# Design review: a minibinder for a hydrogenase expression/formation protease

The target was a hydrogenase expression/formation protease from Deferribacterales.

Target sequence: MKILVLGLGNLLMNDDAAGLEIIYRLQKHYDLNKYPFLHFMDGGTLGLDIVPHLSDVTHLIIVDAVDLDLPPGTVVKIEGEDIHAVFENKLSPHQMGLKDILTAAELVDIKSEYVVMYGIQIKDINMDKEFSKEVENNLDKLENKVKEEIDSILKKFAQKL

Starting binder: MIERRSRDGSVIVRLYDNGDWTIRFDAGGPNVSRAELRRMARDARRANRETNPAARERARRAA

Predicted starting complex, target first:
């Protein structure tokens, strides 16, 4: 079993950095010597270079900003059996999106057993600015939702042992 | 909980009483546009405000 928590985003572009912020926070919450199969990754500059890192990943958790015209700061869970096949519309403000990464991985026979995404609705994208108040006020909720997902997977693995 | 399904049934938007959102993509193909997703979310918010006092209070504070 390998769990990868993958952050997407751009640290220079305020609300678009939310997924990366969550990765940095969560890395501090886990003793990786205790959980050698749990990995955190800043994917914000890698694009398709993420694909080789997926080759042995059984559980993929993606954290990213979304633009679904929800109230700013809304946290959303995105799931489904065909999540990797079904993103014809770009949910993220990034040029290289989740669909592109998962499509490329599938072309080389890399497919995780479990894929889920946790997103936060942006207010705006501005270079070198702090998070919008709405996003900033909901980063703890996003972090907690991702942490709950990790802990749920860890619990299910312990039950199989 | 308020649930809305896409026209082809392949995408489900859920809004829970506590304000949590989920979007599920089921097997059978996702021919749901971003515009349809946005409409489903808007309709779910409206329905939730009509039936959930906590949602009306949150909407009042945001205005």
């Amino acid at each position: 079993m390998k769990i990868l928590v993958l952050g997407l985003g751009n640290l220079l572009m305020n609300d678009d950095a939310a997924g990366l912020e969550i990765i940095y926070r969560l890395q501090k919450h886990y003793d990786l010597n205790k959980y050698p199969f749990l990995h955190f990754m800043d994917g914000g500059t890698l694009g398709l270079d993420i694909v080789p890192h997926l080759s042995d990943v059984t559980h993929l958790i993606i954290v990213d900003a979304v633009d679904l015209d929800l109230p700013p700061g809304t946290v959303v869970k995105i799931e489904g059996e065909d999540i990797h096949a079904v993103f014809e519309n770009k949910l993220s403000p990034h040029q290289m999106g989740l669909k592109d990464i998962l499509t490329a991985a599938e072309l080389v026979d890399i497919k995780s057993e479990y894929v889920v995404m946790y997103g936060i609705q942006i207010k705006d994208i501005n270079m070198d600015k702090e998070f919008s108040k709405e996003v900033e006020n909901n980063l703890d909720k996003l972090e907690n939702k991702v942490k709950e997902e990790i802990d749920s997977i860890l619990k299910k693995f312990a039950q199989k042992l | 909980m308020i649930e809305r399904r896409s026209r082809d049934g392949s995408v489900i938007v859920r809004l829970y009483d506590n304000g949590d959102w989920t979007i599920r993509f089921d097997a059978g193909g996702p021919n749901v546009s971003r515009a349809e997703l946005r409409r489903m979310a808007r309709d779910a918010r409206r329905a939730n405000r009509e039936t959930n006092p906590a949602a009306r209070e949150r909407a009042r504070r945001a205005a």

All structures and binding effects described here were computed rather than measured.

## The edge strand and the loop after it

Step 1 made N31S/V32R/L37R in the starting binder. Loop residues N31 and V32 had no steady target contact, and helix residue L37 grazed target L68. The binder ended up with far worse predicted binding, and the changes were dropped. No reliable pose emerged, so contacts could not explain the loss.

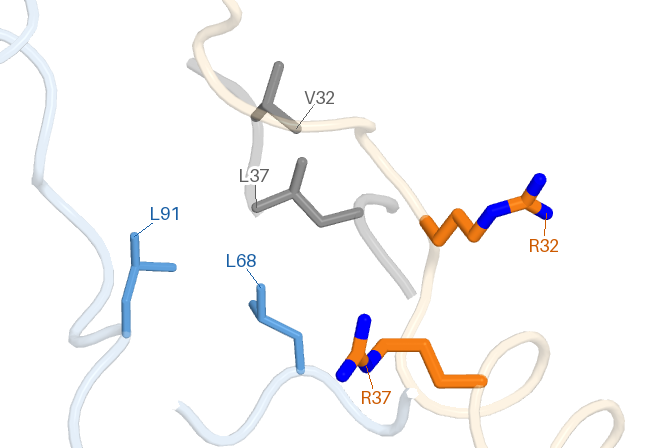
V32R and L37R laid onto the earlier pose near target L68 and L91, with old side chains gray, new ones orange and target residues blue. Throughout, dashed lines are the polar contacts of just the one model drawn; the text goes by what most predictions agree on, which may be fewer bonds.

Step 2 tried T22V/P30R. T22, on the binder's third strand, lay against target K77, while P30 in the loop had no lasting contact. Predicted affinity rose sharply, and this became the running best. V22 reached target K77 and E79. R30 made a backbone hydrogen bond to target D82 and rested against D82, A85 and E88. Valine's preference for strands and arginine's reach may both have helped.

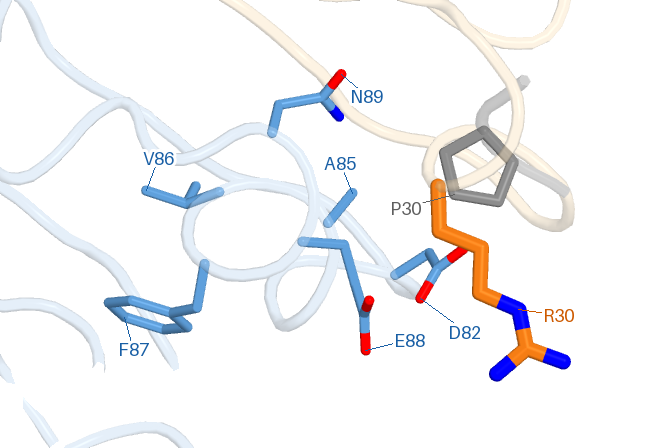
P30R with target D82, A85 and E88.

Step 3 made G28H/R34Y. Loop residue G28 skimmed target D82, while R34, on the helix, formed a salt bridge with target D67 and hydrogen bonds to N89 and K90. Modelled binding went down, and the pair was discarded. H28 found no partner. Y34 hydrogen-bonded to the backbone of target D67 and K90 and lay against K90 and L91, perhaps too little to replace the charge pair.

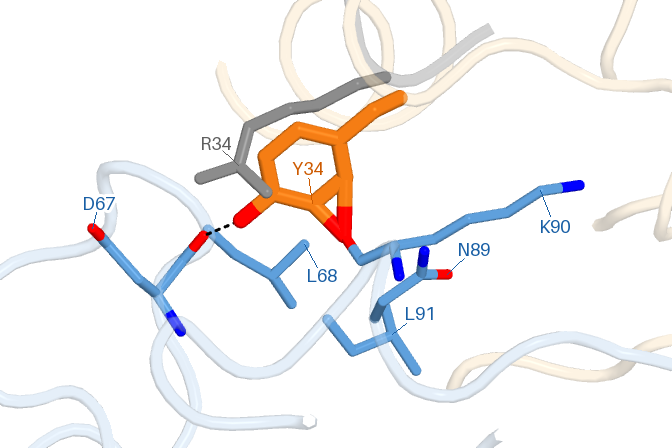
R34Y with target D67, K90 and L91.

Step 4 tested W21V/R30L/S33Y. Strand residue W21 covered target L70, T74 and V76, R30 met D82, A85 and E88, and loop residue S33 brushed N89. In the model, the combination greatly impaired binding and was set aside. V21 kept the same neighbours with a much smaller side chain, L30 retained only target A85, and Y33 added nothing. Less buried surface and a looser hold on target D82 were plausible causes.

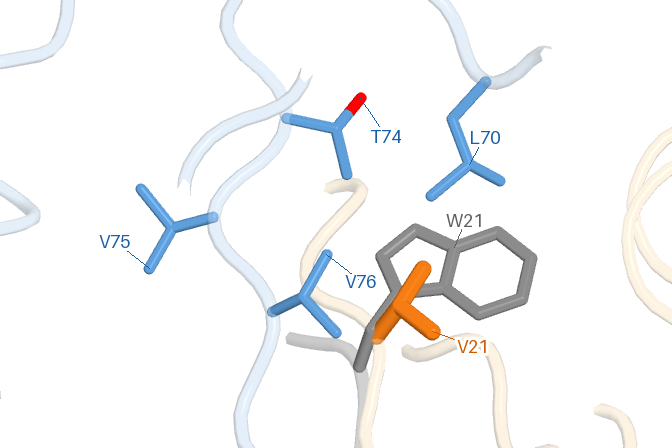
W21V with target L70, T74 and V76.

Step 5 introduced F25K/R30S/R38T. Strand residue F25 sat against target I78, D82, A85 and V86, R30 held D82, and helix residue R38 paired with D67. The predicted outcome was a loss of affinity, so the running best stood. K25 lost target I78, S30 disengaged, and T38 gave up the salt bridge. New contacts from binder N31 to target F87 and E88 apparently did not compensate.

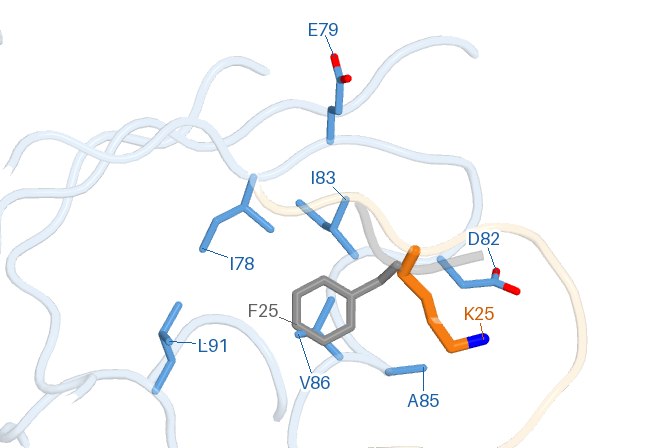
F25K with target I78, A85 and V86.

## The helix and the strand pairing

Step 6 made A47L/N48T/A63Q, at two helix positions and the C-terminus, none in steady contact with the target. Swapped into the running best, these changes boosted predicted binding and were carried forward. T48 hydrogen-bonded to the backbone of target L68 and touched L70, a setting suited to threonine's hydroxyl and methyl groups. The pose also shifted, bringing binder F25 against target I83, so no single change could be credited.

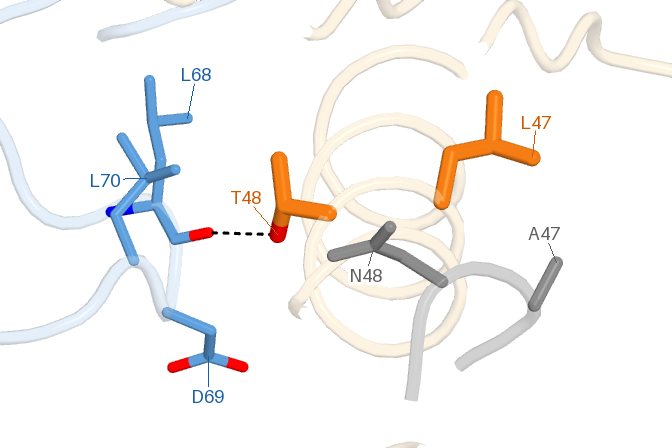
N48T and A47L near target L68, D69 and L70, with the old binder laid onto the new pose.

Step 7 tried V22T/A27S/N31S. V22 touched target K77 and E79, loop residue A27 made a backbone hydrogen bond to D82, and N31 was free. The binder came out worse in predicted binding and was not kept. In a shifted pose, T22 and S27 only grazed the target, and binder F25 left target I83, suggesting a looser fit along the strand.

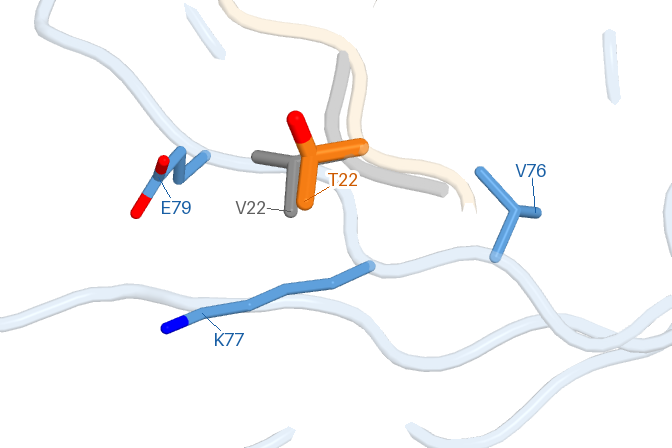
V22T with target V76, K77 and E79.

Step 8 tested V22R/R34L/R49K. V22 lay against target K77 and E79, while helix residues R34 and R49 now formed salt bridges with target E88 and D69, respectively. Computed affinity fell steeply, and the set was dropped. R22 put a positive charge beside target K77, and L34 and K49 kept only glancing contacts. Repulsion and lost charge pairs probably added up.

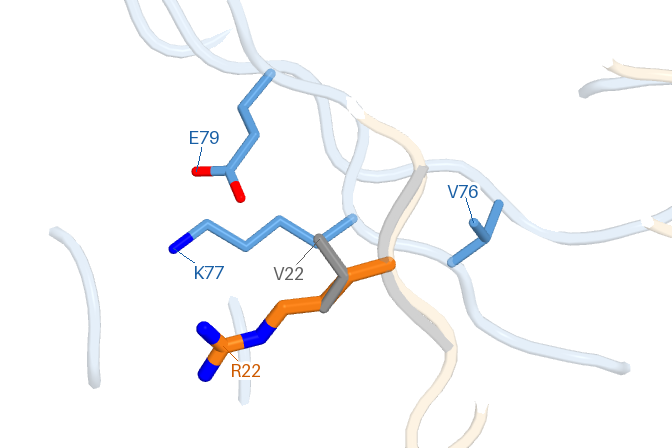
V22R with target K77 and E79.

Step 9 made D20T/I23Q/R24F along the strand. D20 formed a salt bridge with target K145, I23 rested on V76, and R24 paired with E79. Predicted binding went far down, and the changes were discarded. The variant had no dependable pose, though removing complementary charges and a hydrophobic contact together was a plausible cause.

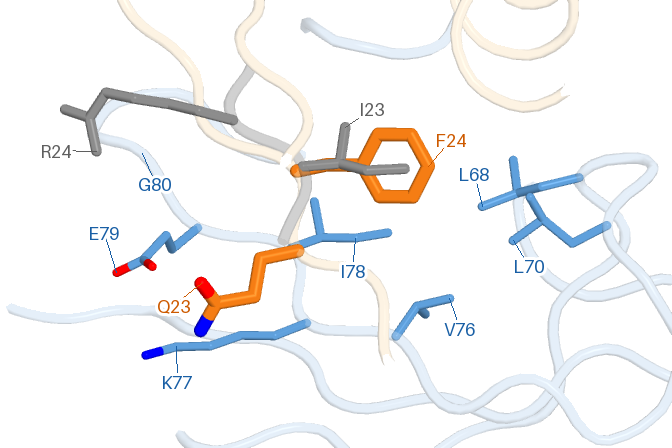
R24F and I23Q with target V76, E79 and G80.

Step 10 introduced D20Q/V32H/R49H. D20 and R49 paired with target K145 and D69, and V32 skimmed D82. The changes appeared to impair binding in the model and were left behind. Q20 hardly reached target K145, H32 had no partner, and H49 made a hydrogen bond to D69. Polar side chains seemed to be poor substitutes for the salt bridges.

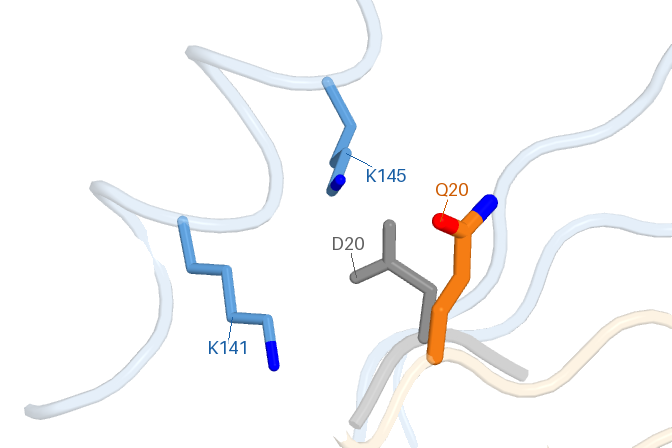
D20Q with target K141 and K145.

Step 11 tried V32R/L37Y/T48V. V32 brushed target D82, L37 lay on H84, A85 and E88, and T48 engaged L68 and L70. The prediction was essentially unchanged affinity, and the running best stayed. R32 made no steady contact. Y37 kept leucine's neighbours and added a hydrogen bond to target D82, while V48 kept L70 but lost the bond to L68. These effects were perhaps small, or they cancelled.

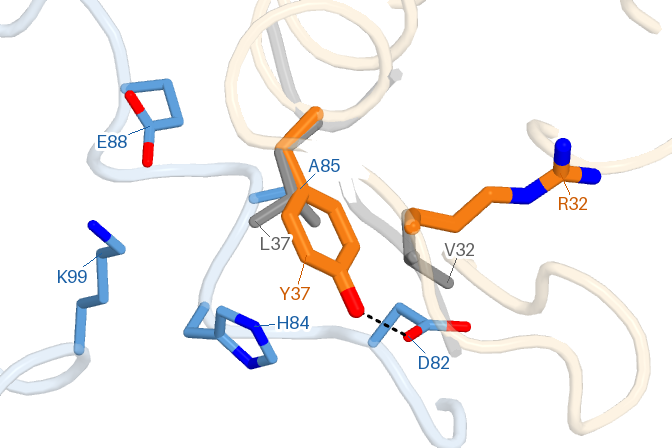
L37Y and V32R with target D82, H84, A85 and E88.

Step 12 tested W21F/I23F/D26T. W21 covered target L70, T74 and V76, I23 touched V76, and loop residue D26 lay against E81, near the like charge of D82. Placed in the running best, the changes severely impaired modelled binding and were rejected. Both phenylalanines kept the old contacts, but T26 scarcely met target E81, the pose moved, and binder F25 lost target D82. The altered side-chain shapes may have unseated the strand.

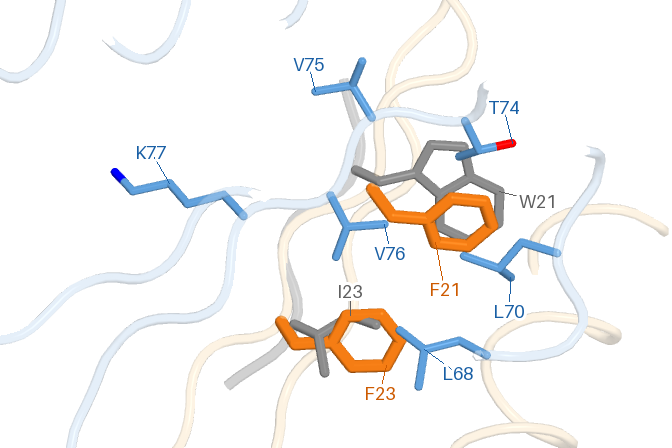
W21F and I23F with target L70, T74 and V76.

## The loop beside target D82 and the helix face

Step 13 made A27S/R39A. A27 had its backbone bond to target D82, and helix residue R39 had no steady contact. The binder ended up with weaker predicted binding, so the running best stood. S27 bonded to target E81 instead, and the pose shifted. Binder G29 and R30 gained bonds to target D82, but F25 lost I83, which may have mattered more.

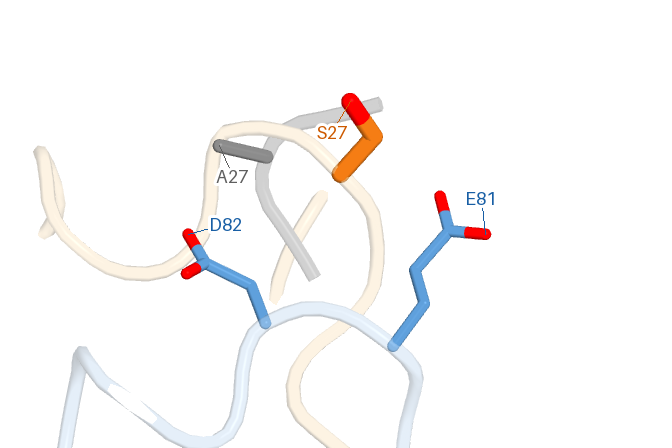
A27S with target E81 and D82.

Step 14 introduced R34H/L37F/R49P along the helix. R34 and R49 paired with target E88 and D69, and L37 rested on H84, A85 and E88. Expected affinity fell sharply, and the set was dropped. The binder could not be placed reliably. Proline may have disrupted the helix, compounding the removal of both arginines.

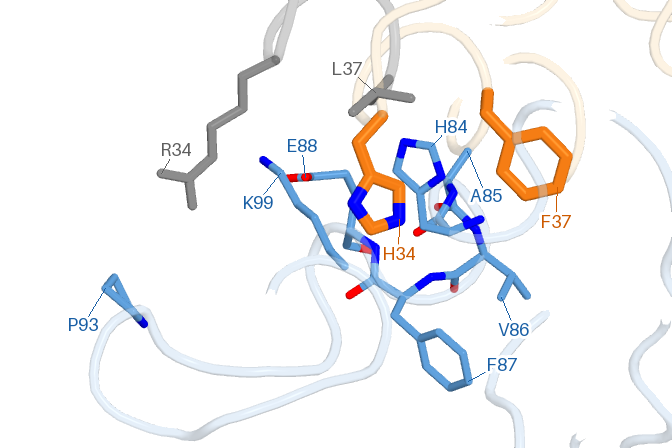
L37F and R34H laid onto the earlier pose near target H84, A85, E88 and K99.

Step 15 tried I23F/R38K/A44V. I23 touched target V76, R38 lay against E88, and helix residue A44 grazed L68. Computed binding went down, and the changes were not kept. F23 spread across target L68, L70, V76 and I78, K38 paired with D69, and V44 had no partner. The added contacts came with a shifted pose that parted binder F25 from target I83, possibly to accommodate the bulkier ring.

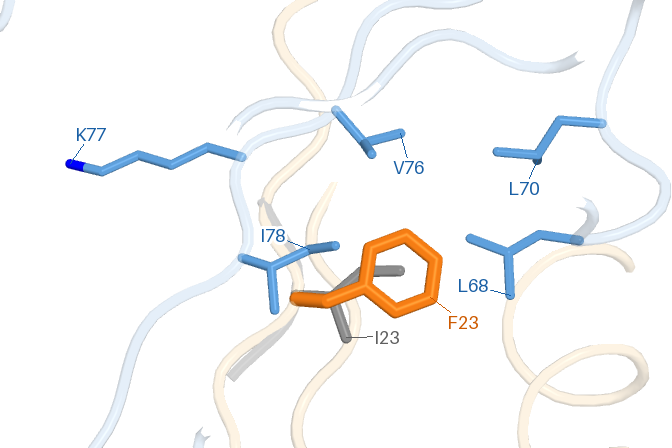
I23F with target L68, L70, V76 and I78.

Step 16 tested I12T/A27S. I12, on the second strand, had no steady target contact, and A27 bonded to target D82. As modelled, the pair impaired binding and was discarded. T12 stayed out of contact, S27 only brushed target E81, and another shift took binder F25 off target I83. That movement was a possible cause.

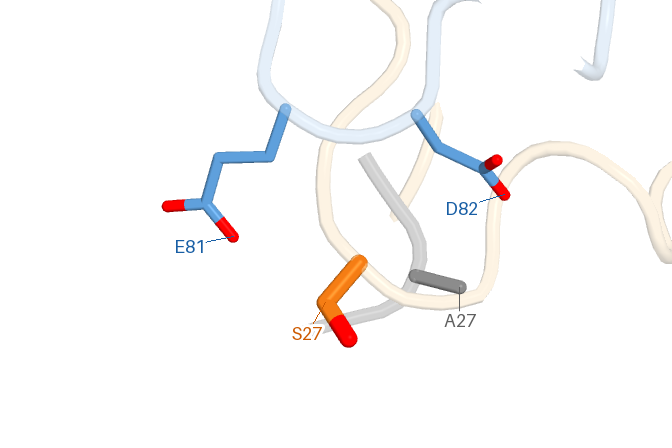
A27S beside target E81 and D82.

Step 17 made F25R/V32R/R34K. F25 nestled among target I78, D82, I83, A85 and V86, V32 skimmed D82, and R34 paired with E88. A large loss of affinity was predicted, and the running best remained. No trustworthy pose resulted. Putting a charge into the largely hydrophobic site of F25 was a likely contributor, consistent with step 5.

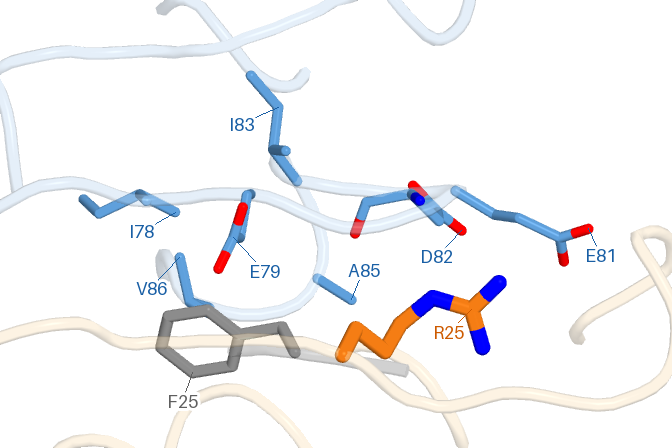
F25R with target I78, I83, A85 and V86.

Step 18 tried A27S/R39A/P53A. A27 bonded to target D82, while helix residues R39 and P53 had no lasting contact. Swapped in, the changes boosted predicted binding and gave a new running best. S27 kept the backbone bond and added a further hydrogen bond to target D82, and neither alanine engaged the target. Only P53A separated this variant from step 13, so it made the difference in this background. Removing the proline may have steadied the helix and preserved the pose.

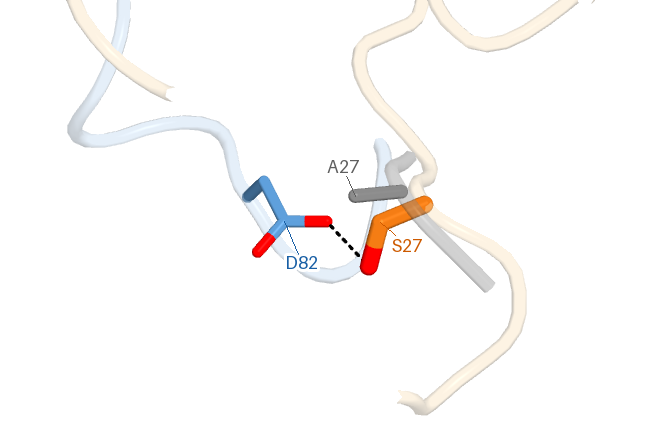
A27S with target D82.

Step 19 introduced R34L/L37K/R38P. R34 paired with target E88, L37 lay on H84, A85 and E88, and R38 touched E88 and N89. The binder ended up with worse modelled binding, and the changes were dropped. L34 and P38 lost contact, and K37 kept only target A85. Losing the hold on target E88 and placing proline in the helix probably both contributed.

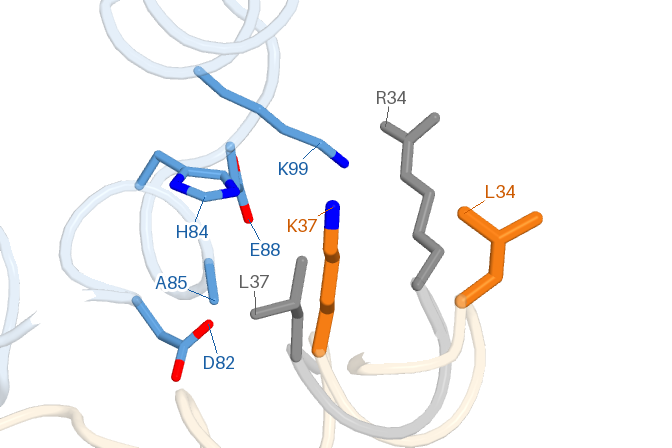
L37K and R34L with target H84, A85, E88 and K99.

## The whole interface

The overall best came from step 18 and carried T22V/A27S/P30R/R39A/A47L/N48T/P53A/A63Q. Its predicted binding was far better than that of the starting binder, and its interface was modelled with confidence.

Final binder: MIERRSRDGSVIVRLYDNGDWVIRFDSGGRNVSRAELRAMARDARRLTRETNAAARERARRAQ

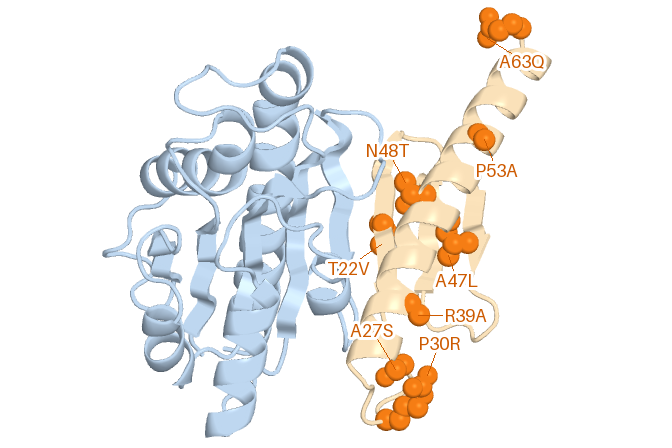
The final complex, with the target pale blue, the binder pale orange and side chains that differ from the start as orange spheres.

The predictions favored a binder strand paired backbone to backbone with target K77, E79, E81 and D82. Along it, they preferred tryptophan at 21 over target L70, T74 and V76, valine at 22, isoleucine at 23, and phenylalanine at 25 against target I78, I83 and V86. An acid at binder position 20 matched target K141 and K145, and arginine at 24 matched E79.

On the helix, they favored arginines at 34 and 49 for target E88 and D69, and leucine at 37, with tyrosine apparently tolerated. Serine at loop position 27 was part of a gain only when P53A accompanied it.

The predictions disfavored variants with a positive charge at binder position 22, 25 or 37, a smaller side chain at 21, phenylalanine at 23, lost salt bridges, or proline in the helix. Because the changes came in groups, most of these preferences remained inferences.